# Editing a minibinder against a bacterial ankyrin repeat protein

The target is a bacterial ankyrin repeat domain-containing protein.

Target sequence: MSAGDWKEFYRAADEGNFELVKLHISRGVNPNYQHPEIQMTALVTAIENGHSEIAVYLLENGARADLESYFHQRTPLQSALKKRDLRVLQALSARGVRPAWWKRLFL

Starting binder sequence: SLLRQAERLARRIERARARLERLGPEGAAEKRRKREEFRREIFRLYRRAKNDPALAPAAAILHDLALQRMENDPVWGFTPQ

A model of the two together, with the target as the first chain:
Amino acid sequence: MSAGDWKEFYRAADEGNFELVKLHISRGVNPNYQHPEIQMTALVTAIENGHSEIAVYLLENGARADLESYFHQRTPLQSALKKRDLRVLQALSARGVRPAWWKRLFL
Amino acid sequence: SLLRQAERLARRIERARARLERLGPEGAAEKRRKREEFRREIFRLYRRAKNDPALAPAAAILHDLALQRMENDPVWGFTPQ
């Protein structure tokens, strides 16, 4: 996988191009790769831009639910909470990633 | 304003690119120093912009500048492959 291939994948996630995201994943792009200098993740940028369906797809296809995007200074949970994205919050919770205060809301 | 700072940084990066490109292989150490200098400035300004909707235009410029660093670029390319 070249840096150019990952960049196209990242931009597709950022811009909401779901078909191109699926194509890159099918061709073996690692959704958890972070360029050593920049350290961005496709999952966080998809959430930050409101592309809930792409974010869920990435989680279903190997994106780590807890991997911080260093550039954004946010985890997927922090981004989903900021965006109030219930679909992504449910997908993260299904993978064991939820706010510490979540269980204090109800039994 | 932070938007003006982001715009000035973009122009500084473009001017530095033009100068450094002319140095060729013997300029590698200077290219490396400038890459790190600009990386730190991009991150610093982005962190100031990222949580304020009024600063979204500045954040967008800085995000794009960061993405340019991932290009396989003679000046800004970071890791030989």

Every structure and every change in binding described here is computed rather than measured.

## Arg35 to His, Lys50 to His, Ala66 to Trp, Arg69 to Leu

What is your verdict on these edits to the starting binder, our baseline: a help, a hindrance, or neither?

Result: A large predicted hindrance, with no reliable bound structure. In the baseline's third helix, Ala66 sits against target Ile38 and Phe71, while Arg69 forms a salt bridge with target Glu37. Tryptophan may crowd that patch and leucine cannot pair with a charge, but the two histidines in the second helix could contribute too.

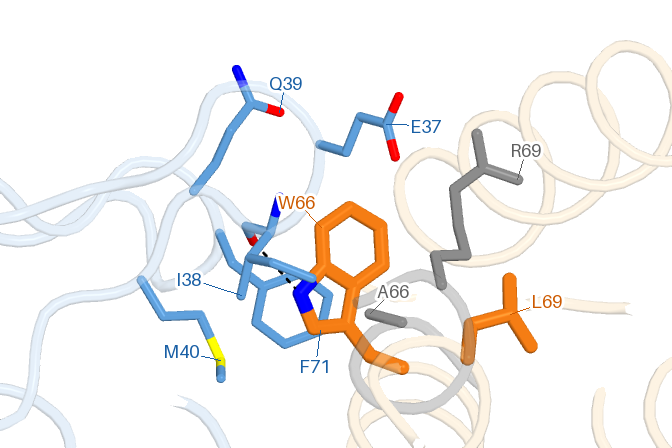
Ala66 to Trp and Arg69 to Leu near target Glu37, Ile38 and Phe71, with old side chains gray, new ones orange and target residues blue. Throughout, dashed lines are the polar contacts of just the one model drawn; some don't hold up in repeat predictions, and the text doesn't count them.

## Asn51 to Asp, Phe78 to Tyr

Do these two loop edits bring a gain in affinity?

Result: Yes, predicted affinity improves, and this mutant becomes the baseline. Binder Asn51 hydrogen-bonds to target Arg74, and the similarly sized but negative aspartate turns that link into a salt bridge. The binder's ring at 78 stays against target His35 while trading target Glu37 for Pro36. The charge pair is a plausible cause, though neither edit is tested alone.

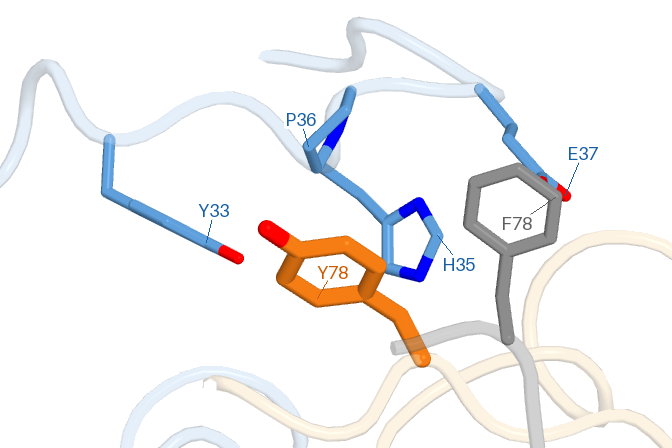
Phe78 to Tyr beside target Tyr33, His35, Pro36 and Glu37.

## Arg47 to Phe, Arg69 to His

Would replacing these two binder arginines disrupt binding?

Result: Yes, predicted binding weakens, so the baseline stays. In the binder's second helix, Phe47 still leans on target Gln73 but cannot make arginine's hydrogen bonds to target Tyr70 and Gln73. Binder His69 keeps touching target Ile38, with a hydrogen bond to target Glu37 in place of the salt bridge. The lost polar links may explain the decline.

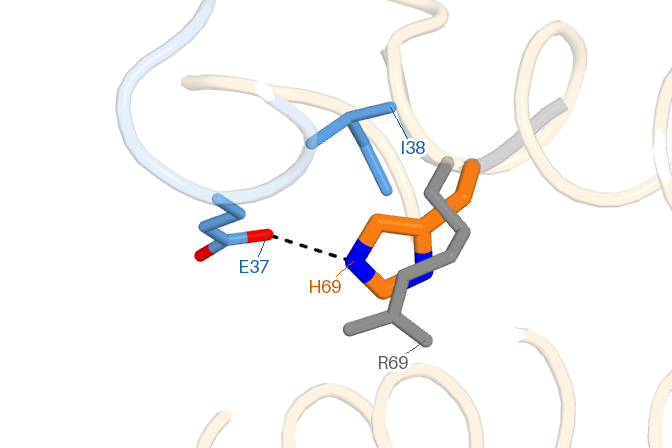
Arg69 to His beside target Glu37 and Ile38.

## Glu26 to Gly, Asp64 to Glu

Is this mutant a worse binder than the baseline?

Result: Yes, it is predicted to bind far worse, and no convincing complex emerges. Binder Asp64, in the third helix, pairs with target Arg11, while the binder's loop residue Glu26 has no lasting target contact. Glutamate keeps the charge at 64 and glycine may loosen the loop, but the contacts do not explain so large a loss.

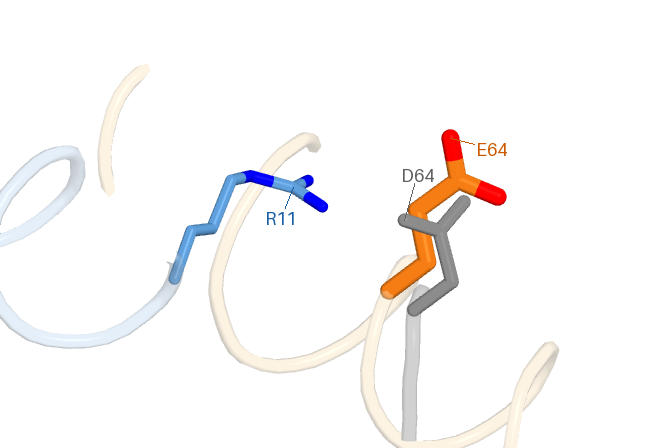
Asp64 to Glu near target Arg11, overlaid on the baseline's pose.

## Asp64 to Glu, Trp76 to Leu

Does the same glutamate, with a different companion edit, leave binding intact?

Result: No, modelled binding is severely impaired and the binder's placement is uncertain. Binder Trp76 makes no sustained target contact, though its ring might support the binder's own fold. This mutant and the previous one share the edit opposite target Arg11, yet neither isolates it.

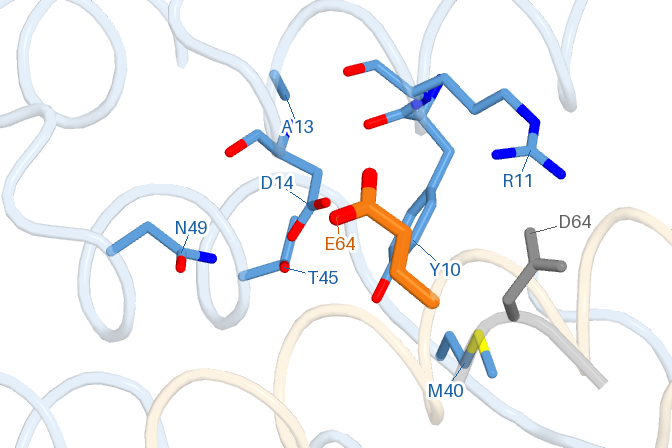
Asp64 to Glu on the baseline's pose, near target Tyr10, Arg11, Asp14 and Met40.

## Arg39 to Lys, Lys50 to Tyr

With these second-helix edits, would the binder hold the target more firmly?

Result: No, the predicted hold is much weaker, with no dependable binding mode. In the baseline, Arg39 only grazes target Glu37, and Lys50 lies near the like charge of target Arg74. Removing that repulsion sounds attractive, but a bulky ring may fit poorly there. The contacts leave the cause open.

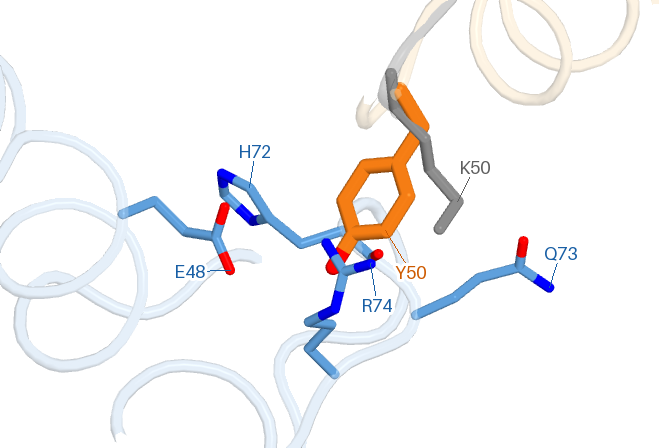
Lys50 to Tyr on the baseline's pose, near target Glu48, His72, Gln73 and Arg74.

## Arg39 to Tyr, His63 to Glu, Asp64 to Pro, Glu71 to Gln

How would you call this combination: help, hindrance, or neither?

Result: A major hindrance in the prediction, which cannot place the binder reliably. Baseline His63 hydrogen-bonds to target Tyr10 and rests against target Met40 and Phe71, a largely nonpolar setting that probably suits glutamate poorly. Proline at 64 removes the charge facing target Arg11 and may distort the third helix. The other two positions contribute little direct contact in the baseline.

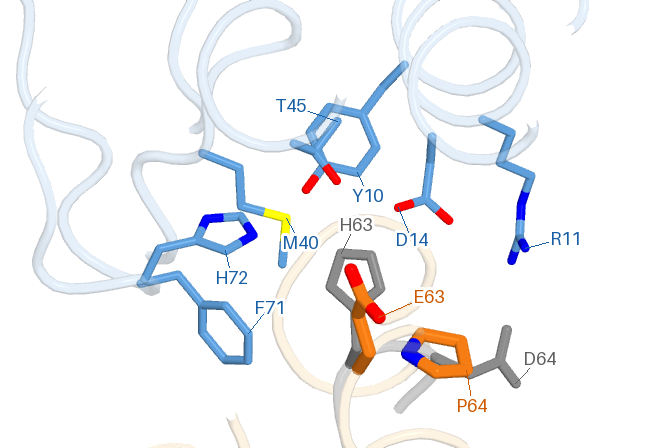
His63 to Glu and Asp64 to Pro on the baseline's pose, near target Tyr10, Arg11, Met40 and Phe71.

## Ala66 to Lys, Arg69 to Phe

Is this third-helix pair a gain-of-affinity change?

Result: No, computed affinity drops sharply, leaving no well-defined complex. Lysine puts a long, charged side chain where binder Ala66 meets hydrophobic target Ile38 and Phe71. Phenylalanine gives up the salt bridge to target Glu37. Burying one charge while unpairing another is likely to be costly.

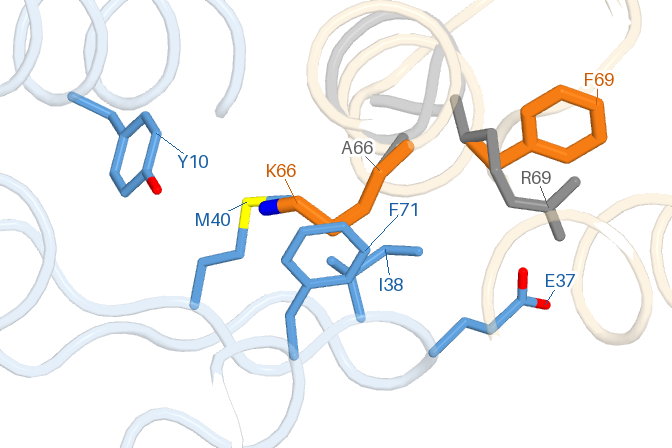
Ala66 to Lys and Arg69 to Phe on the baseline's pose, near target Glu37, Ile38 and Phe71.

## Phe43 to Leu, Asp64 to Tyr

Would these edits disturb binding to the target?

Result: Yes, predicted binding is badly disrupted, and no trustworthy arrangement appears. Binder Phe43 reaches from the second helix across target Ile38, Tyr70 and Phe71. Leucine remains hydrophobic but lacks that ring's shape, and tyrosine at 64 cannot form the salt bridge to target Arg11. Both may matter.

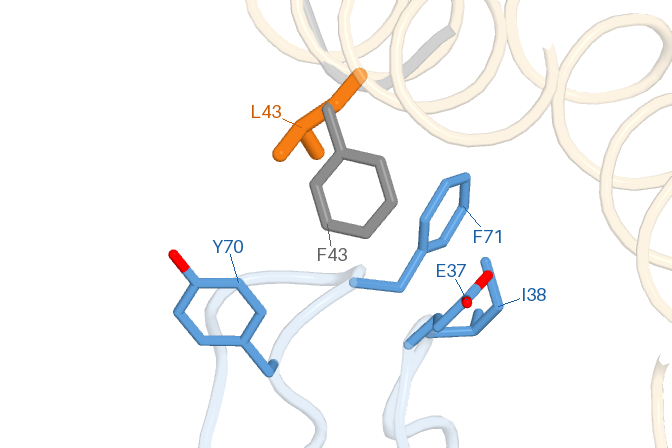
Phe43 to Leu on the baseline's pose, near target Ile38, Tyr70 and Phe71.

## Arg35 to Lys, Phe43 to Glu, Ala66 to Tyr, Gln68 to Tyr

Does this mutant bind less well than the baseline?

Result: Yes, far less well by prediction, with its position unresolved. Binder Phe43 and Ala66 both cover target Ile38 and Phe71, so adding charge at one and bulk at the other probably spoils a shared hydrophobic patch. Lysine retains the charge with which binder Arg35 pairs with target Glu37, and binder Gln68 only brushes target Lys7, making those edits less obvious suspects.

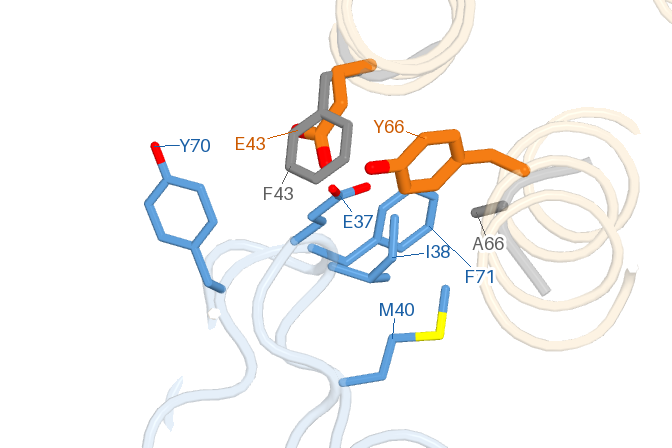
Phe43 to Glu and Ala66 to Tyr on the baseline's pose, near target Ile38, Tyr70 and Phe71.

## Tyr46 to Phe, Leu62 to Ala, Tyr78 to Phe

Does trimming these three binder side chains leave binding intact?

Result: No, predicted binding suffers greatly and the complex becomes uncertain. Baseline Tyr46 lies against target Phe71, which binder Leu62 scarcely reaches, and binder Tyr78 meets target His35 and Pro36. Both rings survive, and Phe78 already fits in the starting binder, so the contacts offer no clear explanation.

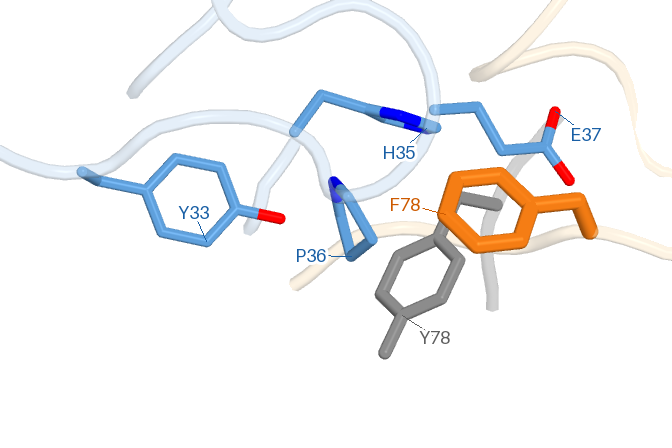
Tyr78 to Phe on the baseline's pose, near target His35 and Pro36.

## Tyr46 to Trp, Arg69 to Ile, Asn72 to Asp, Thr79 to Phe

Would a binder carrying these edits grip the target more firmly?

Result: No, the expected grip is far looser, with no credible complex. Tryptophan may be too large where binder Tyr46 meets target Phe71, and isoleucine at 69 offers target Glu37 no polar partner. Binder Asn72 and Thr79 have no persistent target contacts, so their part is unclear.

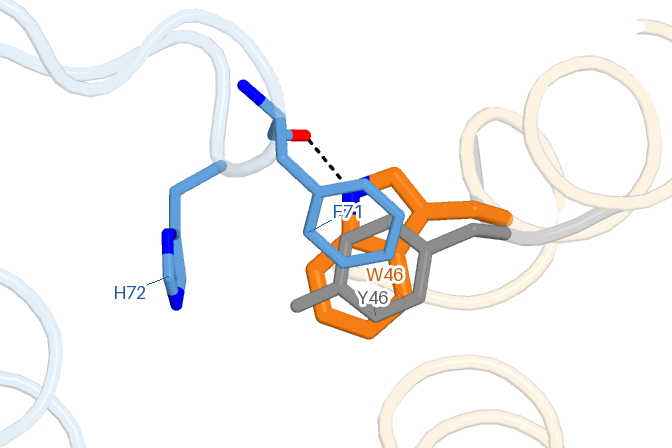
Tyr46 to Trp beside target Phe71 and His72.

## Phe43 to Met, Ala66 to Leu, Leu67 to Glu

Your verdict on this trio: a help, a hindrance, or neither?

Result: A severe predicted hindrance, with no settled placement. The first two edits reshape the binder's surface against target Ile38 and Phe71. Binder Leu67 rests on target Tyr10, Arg11 and Met40, where glutamate probably sacrifices nonpolar packing despite the nearby positive charge.

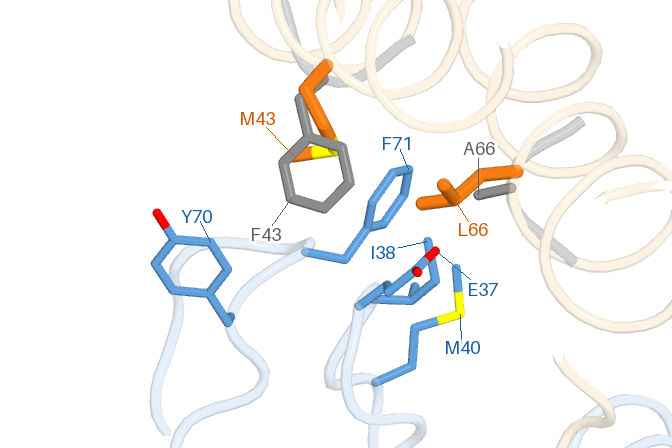
Phe43 to Met and Ala66 to Leu on the baseline's pose, near target Ile38, Met40, Tyr70 and Phe71.

## Pro57 to Glu, Arg69 to His

Do these third-helix edits raise affinity?

Result: No, predicted affinity falls steeply, without a reliable complex. Histidine gives up arginine's full positive charge beside target Glu37, but the earlier His69 mutant keeps a defined interface. Binder Pro57 has no steady target partner, so replacing it might act through the shape of the helix.

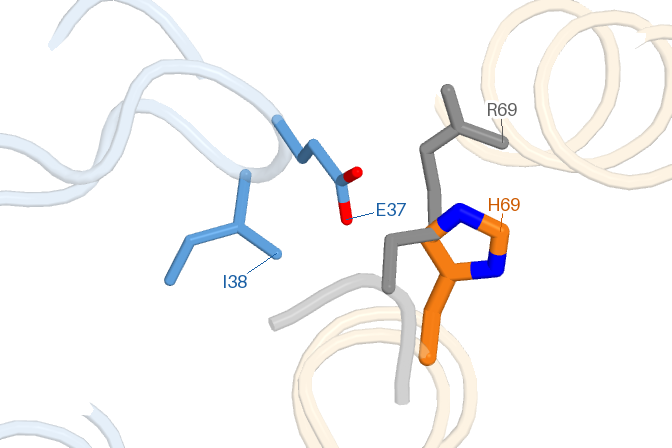
Arg69 to His near target Glu37 and Ile38.

## Arg47 to Ile, Tyr78 to Leu

Would these aliphatic replacements disrupt binding?

Result: Yes, modelled binding deteriorates greatly, and the binder's position is doubtful. Isoleucine cannot reproduce the hydrogen bonds from binder Arg47 to target Tyr70 and Gln73, and leucine removes the ring lying against target His35 and Pro36. Either loss could be responsible.

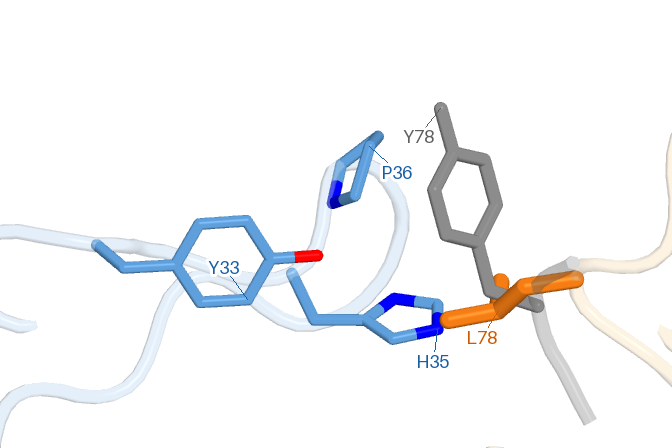
Tyr78 to Leu on the baseline's pose, near target Tyr33, His35 and Pro36.

## Gly27 to Ala, Glu36 to Val, Leu62 to Ala, Arg69 to His

Is the binder worse after these edits than the baseline is?

Result: No, it is predicted to bind better, and all four edits join the baseline. Binder His69 hydrogen-bonds to target Glu37 in place of the salt bridge, binder Ala62 still just skims target Phe71, and binder positions 27 and 36 make no lasting contact. Binder Asp64 even loses its pairing with target Arg11. The contacts do not explain the gain, but Ala62 and His69, both seen in losing mutants, are evidently tolerated in this company.

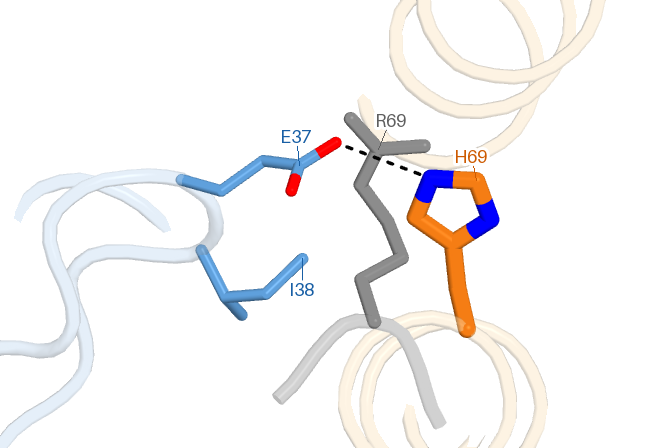
Arg69 to His next to target Glu37 and Ile38.

## Arg48 to Ala, Asp64 to Glu

Does this pair leave binding intact?

Result: Yes, and predicted binding improves, giving a new baseline. Binder Glu64 restores the salt bridge to target Arg11, perhaps through its longer reach, while binder His63 slips off target Met40. Binder position 48 has no sustained target contact, though it may act indirectly. Glu64 also appears in two much poorer mutants, so its value probably depends on the surrounding sequence.

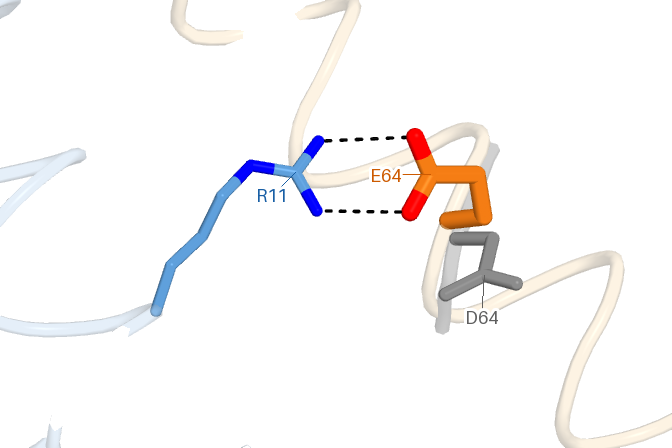
Asp64 to Glu beside target Arg11.

## Phe43 to Trp, Lys50 to Arg

With these larger side chains, would the binder hold on more firmly?

Result: No, much less firmly by prediction, with no clear binding mode. Tryptophan may overfill the space binder Phe43 occupies against target Ile38, Tyr70 and Phe71. Arginine at 50 keeps a positive charge near target Arg74.

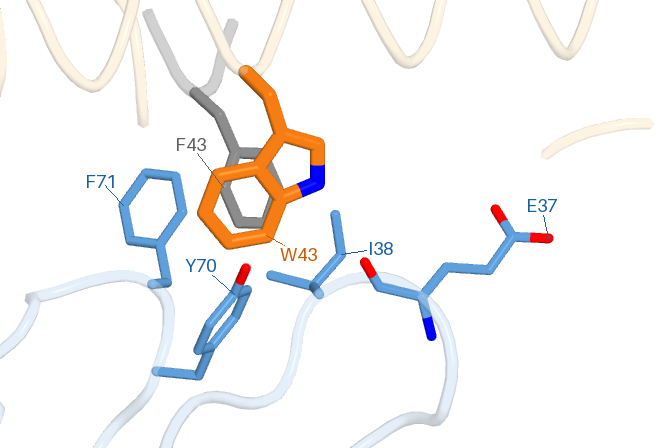
Phe43 to Trp on the baseline's pose, near target Ile38, Tyr70 and Phe71.

## Gln5 to Glu, Arg17 to Val, Pro74 to Ser

What do you make of these edits: a help, a hindrance, or neither?

Result: A large predicted help, and this mutant becomes the baseline. None of these binder positions, two in the first helix and one in the third, touches the target consistently before or after. Binder His63 shifts from target Tyr10 and Phe71 to Met40 and His72, and binder Glu64 approaches the like charge of target Asp14. An indirect effect on the fold is possible, but the contacts do not account for the gain.

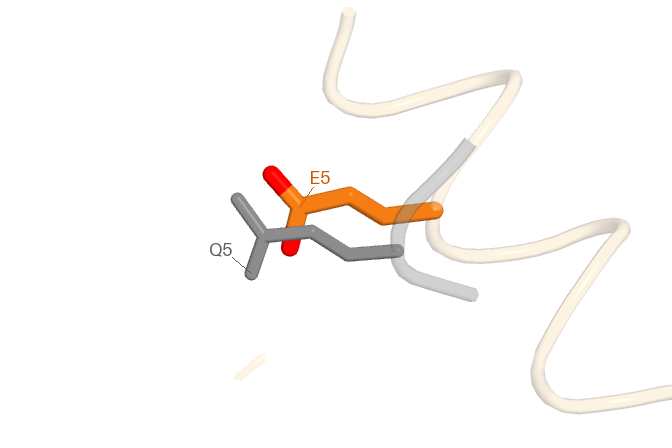
Gln5 to Glu, with no target residue close enough to draw.

## What this target wants from a binder

That last mutant is the best overall, with a confidently modelled interface and far better predicted binding than the start.

Final binder sequence: SLLREAERLARRIERAVARLERLGPEAAAEKRRKRVEFRREIFRLYRAAKDDPALAPAAAIAHELALQHMENDSVWGYTPQ

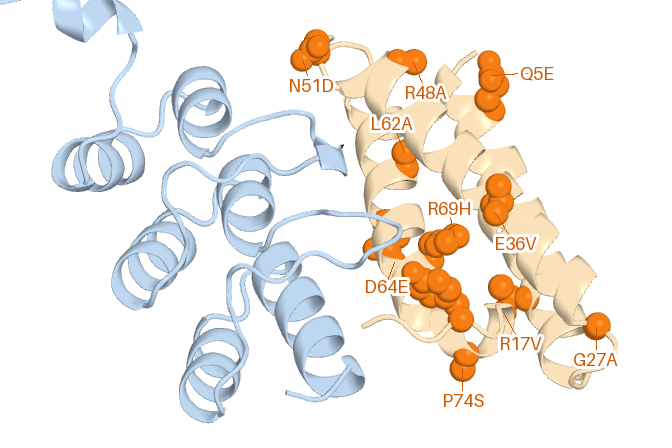
The final complex, with the target pale blue, the binder pale orange and side chains that differ from the start as orange spheres.

The predictions favor a closely fitted hydrophobic centre: binder Phe43 and small Ala66 over target Ile38 and Phe71, flanked by binder Tyr46, His63, Leu67 and Met70. Around it, they favor acidic binder residues at 51 and 64 facing target Arg74 and Arg11, a hydrogen-bonding arginine at 47 near target Tyr70, arginine or histidine at 69 beside target Glu37 and Ile38, and a ring at 78 against target His35.

They argue against replacing binder Phe43, enlarging Ala66, putting charges into that centre, or making binder positions 47 and 69 purely hydrophobic. Since every mutant combines edits, each preference is an inference, and the same edit can fare differently in different company.